Reshaping a minibinder for a MerR family regulator

The target, a MerR family transcriptional regulator from Alphaproteobacteria, offers a mostly helical surface on which oily side chains lie close to charged ones. The chemical problem is that covering nonpolar groups releases water favorably, whereas covering a charge is costly unless a partner replaces the water it loses.

The target sequence is: MRESDVVRTVEGLKRAELRRWVAAGWITPQRRDGETRFRQIDVARLSMIVQIRRDMRIAEDSMPLVLSLVDQVYGLRNELRHLAEAIEAQPEPVRRAITEHRRNRK

The starting binder, 69 residues long, is: MPSLAEKLARLLSRNFGAPKERREGERDGYRYIELTFADTPTDYNYRVLLFEAPDPNKLAGIAIYVDPR

Backbone model:
Amino acid sequence: MRESDVVRTVEGLKRAELRRWVAAGWITPQRRDGETRFRQIDVARLSMIVQIRRDMRIAEDSMPLVLSLVDQVYGLRNELRHLAEAIEAQPEPVRRAITEHRRNRK
Amino acid sequence: MPSLAEKLARLLSRNFGAPKERREGERDGYRYIELTFADTPTDYNYRVLLFEAPDPNKLAGIAIYVDPR
């Protein structure tokens, strides 16, 4: 999805805002075939940013913190999924040992 | 007027699904909102604590814990 398609698709998003947010690092689109492209996850992130800015009245100076939190939660959730998949791929004695080790680290 | 912590609690619930539990408390002099999310593909819960600052437009801190279900 190109920049013009994104501005048309995301209600309430202006092209100048999109460019400013990309420059500020709030959204990181892909570069493919020498062009800037936005994935479905990028569109979802833009919709969230628009909603936060307008519906929640969060100051622009606070937006990096807000987006960092969202990214950290997504990152943690993804890491938990990866860890669970790795544990499930192990034989049962190894899975059991991992579970007991985790409890003992408290 | 909702605090940033409350706004973030709503944002997390909207983007990551309804939490199985919401609690409020105090730790080290800071009030907090705690959201517990069940990660259905795994046997783990994760709890996100949003610590309120005196300025309602700011956050004092964030803690995330992982617990077995």

All structures and binding effects here, however plausible, are computed and have not been measured. Each variant is built on the best design so far, called the working design, and compared with it. At first this is the starting binder, which the modelling cannot place reliably on the target, so its residues have no assignable contacts.

We begin with Leu8Phe in the binder's first helix and Pro68Tyr in its fourth strand. If these two aromatic rings are introduced, the predicted verdict is weaker binding. The variant has no dependable placement either, and both mutations are dropped.

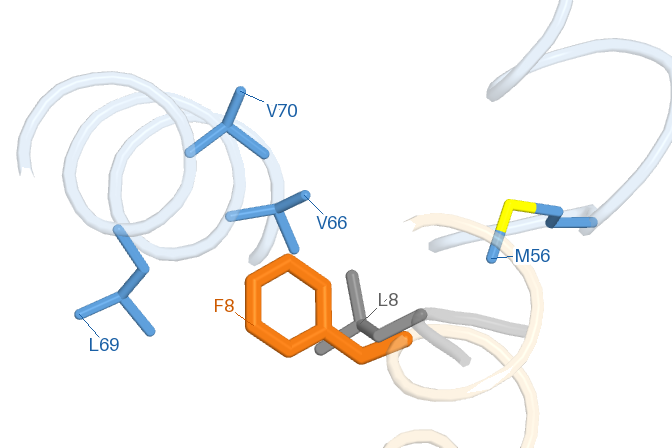
Leu8Phe is shown near target Met56, Val66, Leu69 and Val70, with the old side chain gray, the new one orange and target residues blue. These views use one predicted model apiece and draw its polar contacts as dashes; the text follows the consensus of the predictions, so the two can differ.

Leu50Glu puts an acid in the binder's third strand. The binder bearing it is predicted to engage the target less tightly than the working design does. Glutamate generally suits strands less well than leucine, but with the docking unresolved, that is only a possible cause.

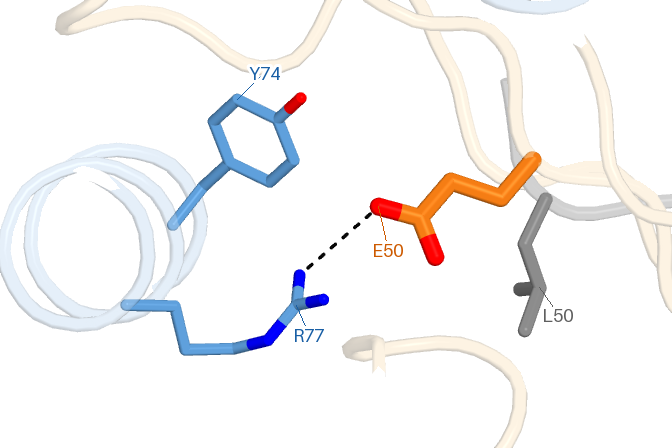
Leu50Glu appears with target Tyr74 and Arg77, the old binder laid onto the new pose.

Leu12Tyr and Phe16Tyr place two phenol rings on the binder's first helix. In this binder, the pair reduces predicted binding. No trustworthy complex emerges to show whether added bulk or added polarity is responsible.

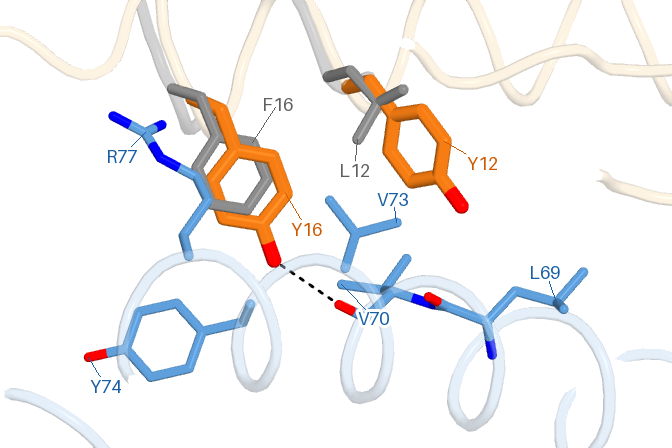
Leu12Tyr and Phe16Tyr are drawn with target Leu69, Val70, Val73, Tyr74 and Arg77.

Lys7Leu removes a positive charge from the binder's first helix, while Tyr44Lys adds one to its third strand. With these mutations, the modelled association seems to deteriorate. The binder's position remains uncertain, and the two effects cannot be separated.

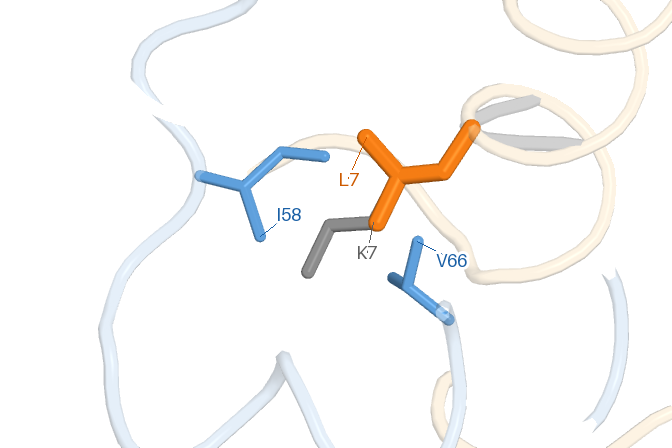
Lys7Leu appears with target Ile58 and Val66, the old binder laid onto the new pose.

Leu50Trp and Val66Phe enlarge nonpolar side chains in the binder's third and fourth strands. If both are introduced, binding is expected to suffer. The extra hydrophobic bulk does not settle the binder in any one place.

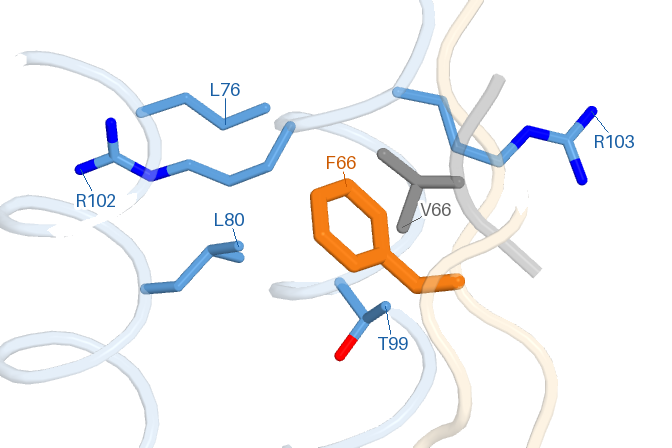
Val66Phe is shown with target Leu76, Leu80, Thr99, Arg102 and Arg103.

Another variant combines Phe16Tyr with Val66Gln, making the binder's helix and fourth strand more polar. It is predicted to hold the target less tightly than the working design does, and it offers no reliable contacts to interpret.

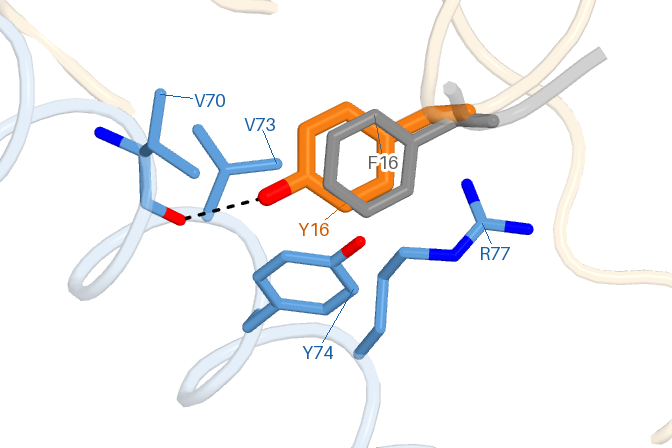
Phe16Tyr is drawn with target Val70, Val73, Tyr74 and Arg77.

Leu11Asn puts a small amide on the binder's first helix, and Asp39Thr removes an acid from a loop. Together they reduce computed binding. Asparagine is a poorer helix former than leucine, which may contribute, though the complex is still undefined.

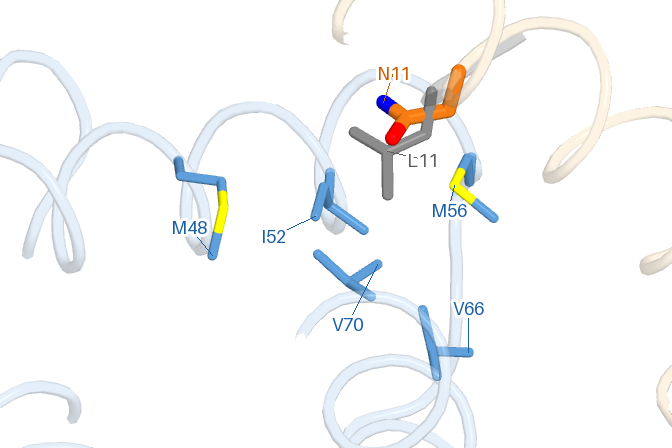
Leu11Asn is shown with target Met48, Ile52, Met56, Val66 and Val70.

Val66Lys replaces a branched, nonpolar residue in the binder's fourth strand with a flexible cation. With it, the predicted association seems to weaken. There is no secure structure to explain why, and valine stays.

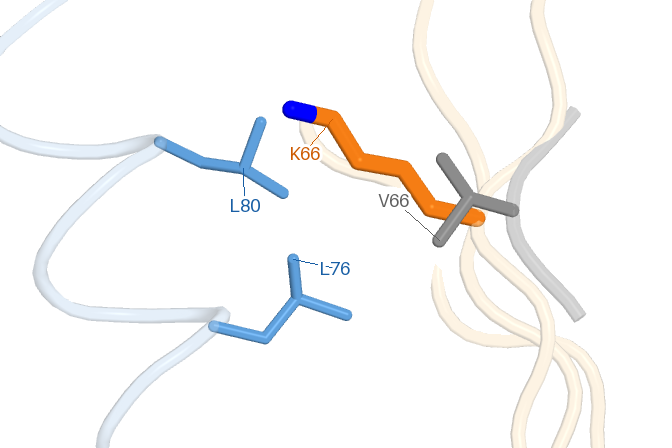
Val66Lys appears with target Leu76 and Leu80, the old binder laid onto the new pose.

Phe16His gives the binder's helix a smaller, polar ring, and Asp67Glu lengthens an acid in its fourth strand. If these are introduced, the computed verdict is impairment. The orientation stays unresolved, so neither can be singled out.

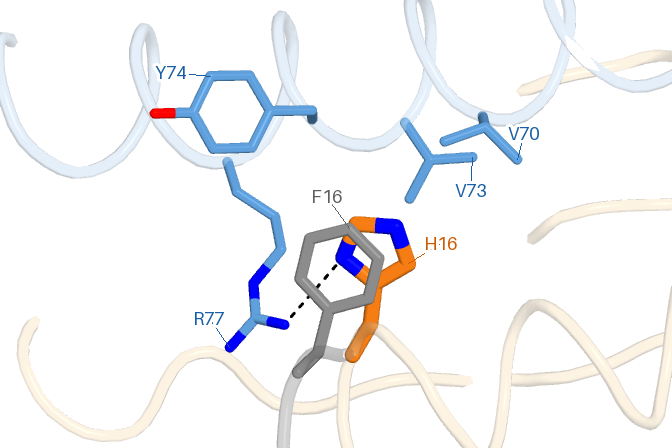
Phe16His is drawn with target Val70, Val73, Tyr74 and Arg77.

Phe16Tyr is then tested alone, adding just a hydroxyl to the binder's ring. This variant is expected to engage the target less tightly than the working design does. Although no dependable complex shows why, the loss here belongs to tyrosine itself.

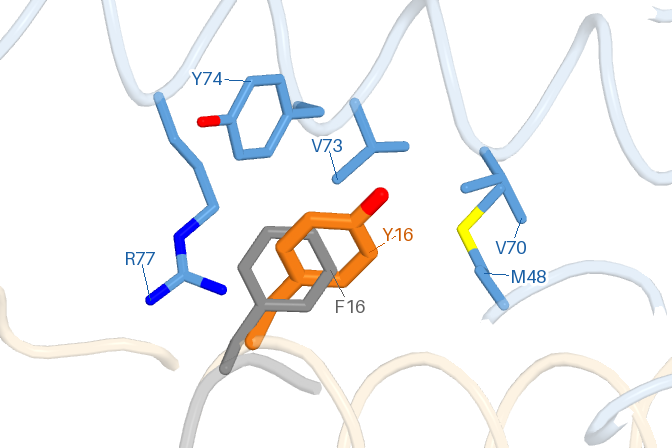
Phe16Tyr is shown with target Met48, Val70, Val73, Tyr74 and Arg77.

Arg10Ile trades a charge on the binder's first helix for a branched hydrocarbon, and Thr40Pro stiffens a loop. In this binder, the pair boosts predicted binding, and the complex now has a definite arrangement. Ile10 rests against target Met56, while Pro40 has no consistent partner. Isoleucine may suit the methionine's nonpolar chain, and proline may help by restricting the loop, but neither is tested alone. Both enter the working design.

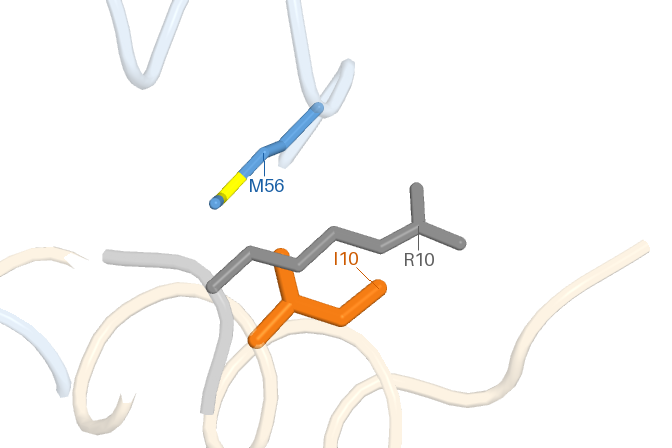
Arg10Ile is drawn with target Met56.

Asn15Leu alters a residue of the binder's helix that touches target Tyr74 and forms a hydrogen bond with it. With this mutation, the modelled association seems to improve greatly. Leu15 gives up the tyrosine and lies against target Val70. Elsewhere, binder Tyr46 gains a hydrogen bond to target Arg77, while binder Leu11, Asp39 and Thr42 lose contact with target Val70, Arg77 and Arg81, respectively. An exposed hydrogen bond competes with water, so covering a valine with a good helix former is probably worth more. Leu15 is carried forward.

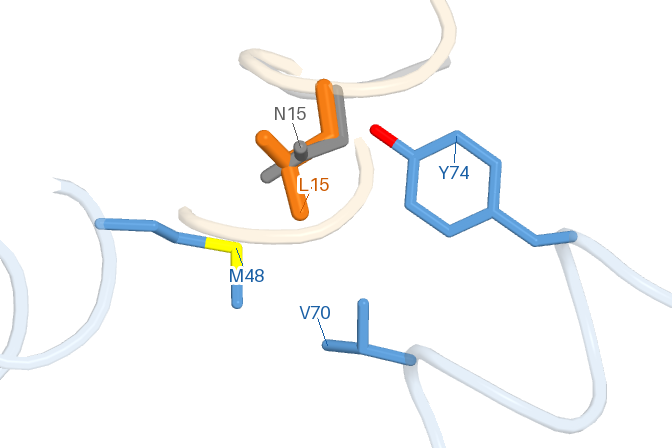
Asn15Leu is shown with target Met48, Val70 and Tyr74.

Leu11Trp enlarges a binder helix residue that sits against target Ile52 and Met56, and Asp43Gln neutralizes a loop residue that forms a salt bridge with target Arg102. If both are introduced, the predicted verdict is severe impairment. The binder no longer docks reliably. Crowding by the indole, loss of the ion pair, or both could be responsible, and the working design keeps leucine and aspartate.

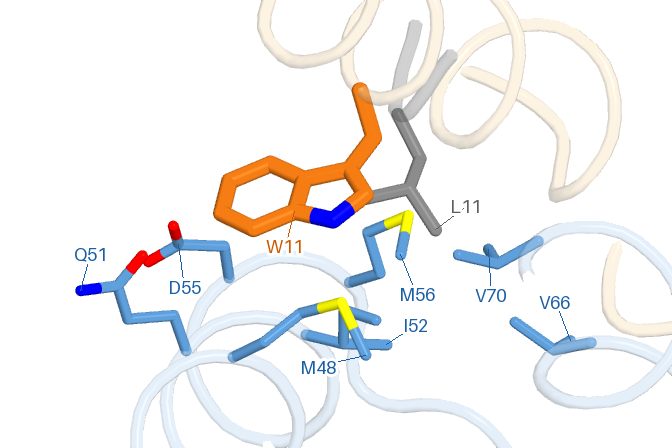
Leu11Trp is drawn with target Ile52, Met56 and their neighbors.

Arg14Leu changes a binder helix residue that touches target Met56. Tyr46Met accompanies it, replacing a third-strand ring that contacts target Val73, Leu76 and Arg77 and forms a hydrogen bond with that arginine. The binder bearing both is predicted to engage less tightly than the working design does. Leu14 finds no lasting partner, and Met46 keeps target Leu76 and Arg77 but loses Val73 and the hydrogen bond. Binder Val66 gains target Leu80, while binder Tyr44 loses target Leu83. Both replacements seem to cover less of the surface, and neither is kept.

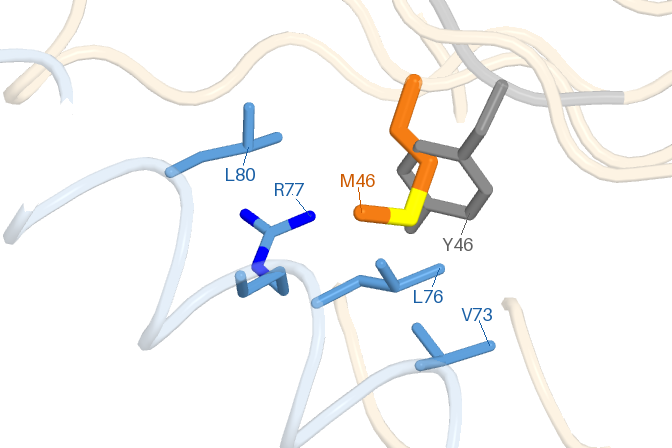
Tyr46Met is shown with target Val73, Leu76, Arg77 and Leu80.

Leu12Ile and Phe16Tyr modify the binder's helix, where the leucine meets target Leu69 and the phenylalanine meets target Val73, Tyr74 and Arg77. These mutations reduce computed binding. Yet every one of those contacts survives, Ile12 also reaches target Val70, and Tyr16 forms a hydrogen bond with that valine's backbone. The contacts do not explain the loss. Isoleucine's lower helix propensity or the cost of dehydrating the hydroxyl might, and the latter would fit the earlier result for tyrosine alone.

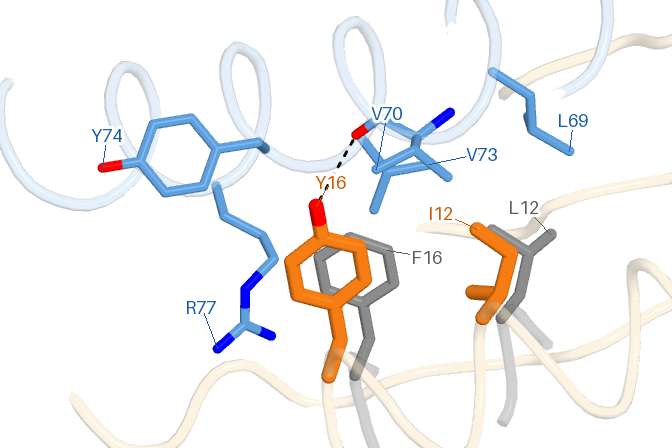
Leu12Ile and Phe16Tyr are drawn with target Leu69, Val70, Val73, Tyr74 and Arg77.

Lys7Glu reverses the charge of a binder helix residue that leans on target Met56 and forms hydrogen bonds with the backbone of Met56 and Arg57. With it, the predicted association seems to deteriorate. Glu7 touches target Met56, Arg57 and Ile58, but the hydrogen bonds vanish. Binder Asp39 and Thr42 pick up contacts with target arginines, while binder Arg14 loses target Met56 and binder Tyr46 loses target Leu76 and its hydrogen bond to Arg77. Lysine probably stays ahead because it can donate to backbone carbonyls, which neither glutamate nor the earlier leucine can do.

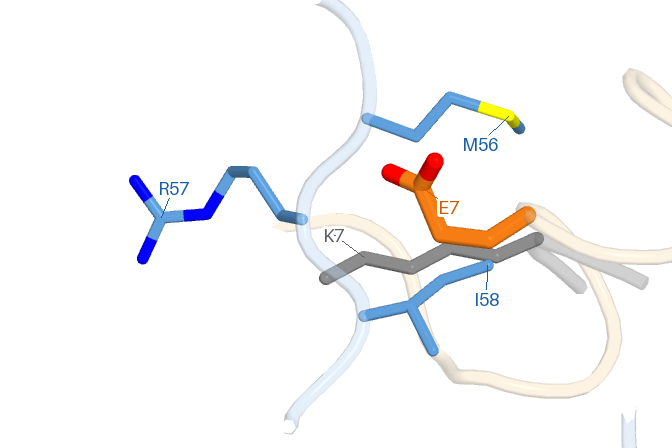
Lys7Glu is shown with target Met56, Arg57 and Ile58.

Phe16Trp enlarges the binder ring that lies against target Val73, Tyr74 and Arg77, and Asn57Val changes a binder loop residue whose backbone forms a hydrogen bond with target Ser62. If both are introduced, binding is expected to fall sharply. The complex loses its definition. Tryptophan may fit poorly, or valine may disfavor the loop's shape, and the pair is discarded without telling us which.

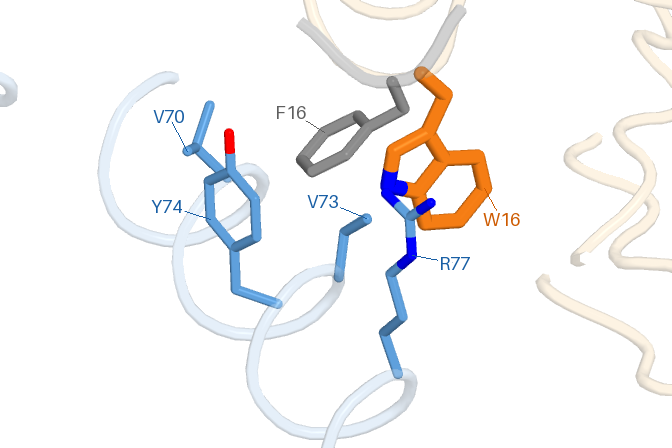
Phe16Trp is drawn with target Val70, Val73, Tyr74 and Arg77.

Met1Asp changes the binder's first residue, which has no consistent target contact, and Asp39Glu lengthens a loop acid that touches target Leu80. The binder bearing both is predicted to engage the target more tightly than the working design does. Asp1 stays clear of the interface, whereas Glu39 keeps target Leu80 and forms salt bridges with target Arg77 and Arg81. The backbone of binder Pro40 gains a hydrogen bond to target Arg81, although binder Tyr46 loses its bond to Arg77. The extra methylene plausibly brings the carboxylate within reach of both arginines, but a contribution from Asp1 cannot be excluded. Both mutations are kept.

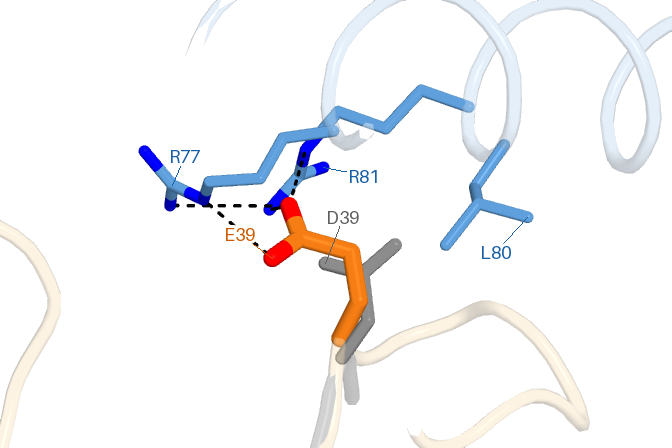
Asp39Glu is shown with target Arg77, Leu80 and Arg81.

The best design overall thus carries Met1Asp, Arg10Ile, Asn15Leu, Asp39Glu and Thr40Pro. It has a confidently modelled interface and is predicted to bind far better than the starting binder.

Its sequence is: DPSLAEKLAILLSRLFGAPKERREGERDGYRYIELTFAEPPTDYNYRVLLFEAPDPNKLAGIAIYVDPR

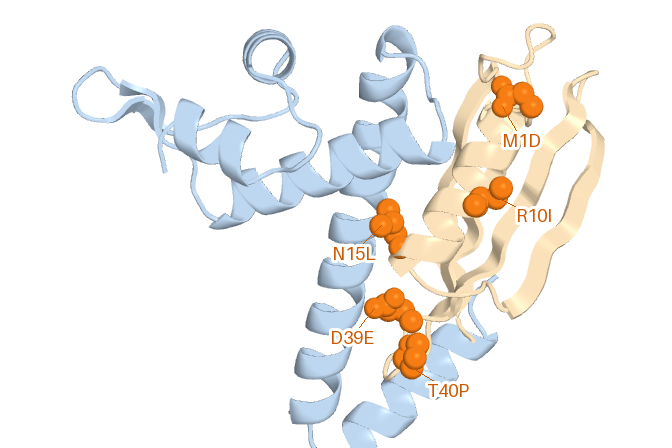
The whole final complex is shown with the target pale blue, the binder pale orange and the side chains that differ from the start as orange spheres.

For this target, the predictions favor a binder helix that presents aliphatic side chains to the nonpolar surface. Binder Ile10 and Leu11 cover target Met56, Leu8 and Leu12 meet target Leu69, and Leu15, the clearest single gain, covers target Val70. The binder's Leu4, Leu59, Ile62 and Val66 extend this cover to target Ile58, Leu65 and Leu76. Aromatic rings complete it, with a plain phenyl at binder position 16 against target Val73, Tyr74 and Arg77, and tyrosines at binder positions 44 and 46 spanning the target's leucines and arginines.

The predictions favor charges where they have specific partners: a donor at binder position 7 for the target backbone at Met56 and Arg57, a long acid at 39 for target Arg77 and Arg81, and an acid at 43 for target Arg102. They disfavor an acid at binder position 7, a lysine at 66, a glutamate at 50 and a tyrosine at 16. Tryptophan at 11 or 16 also looks risky, though each was tried only alongside another mutation.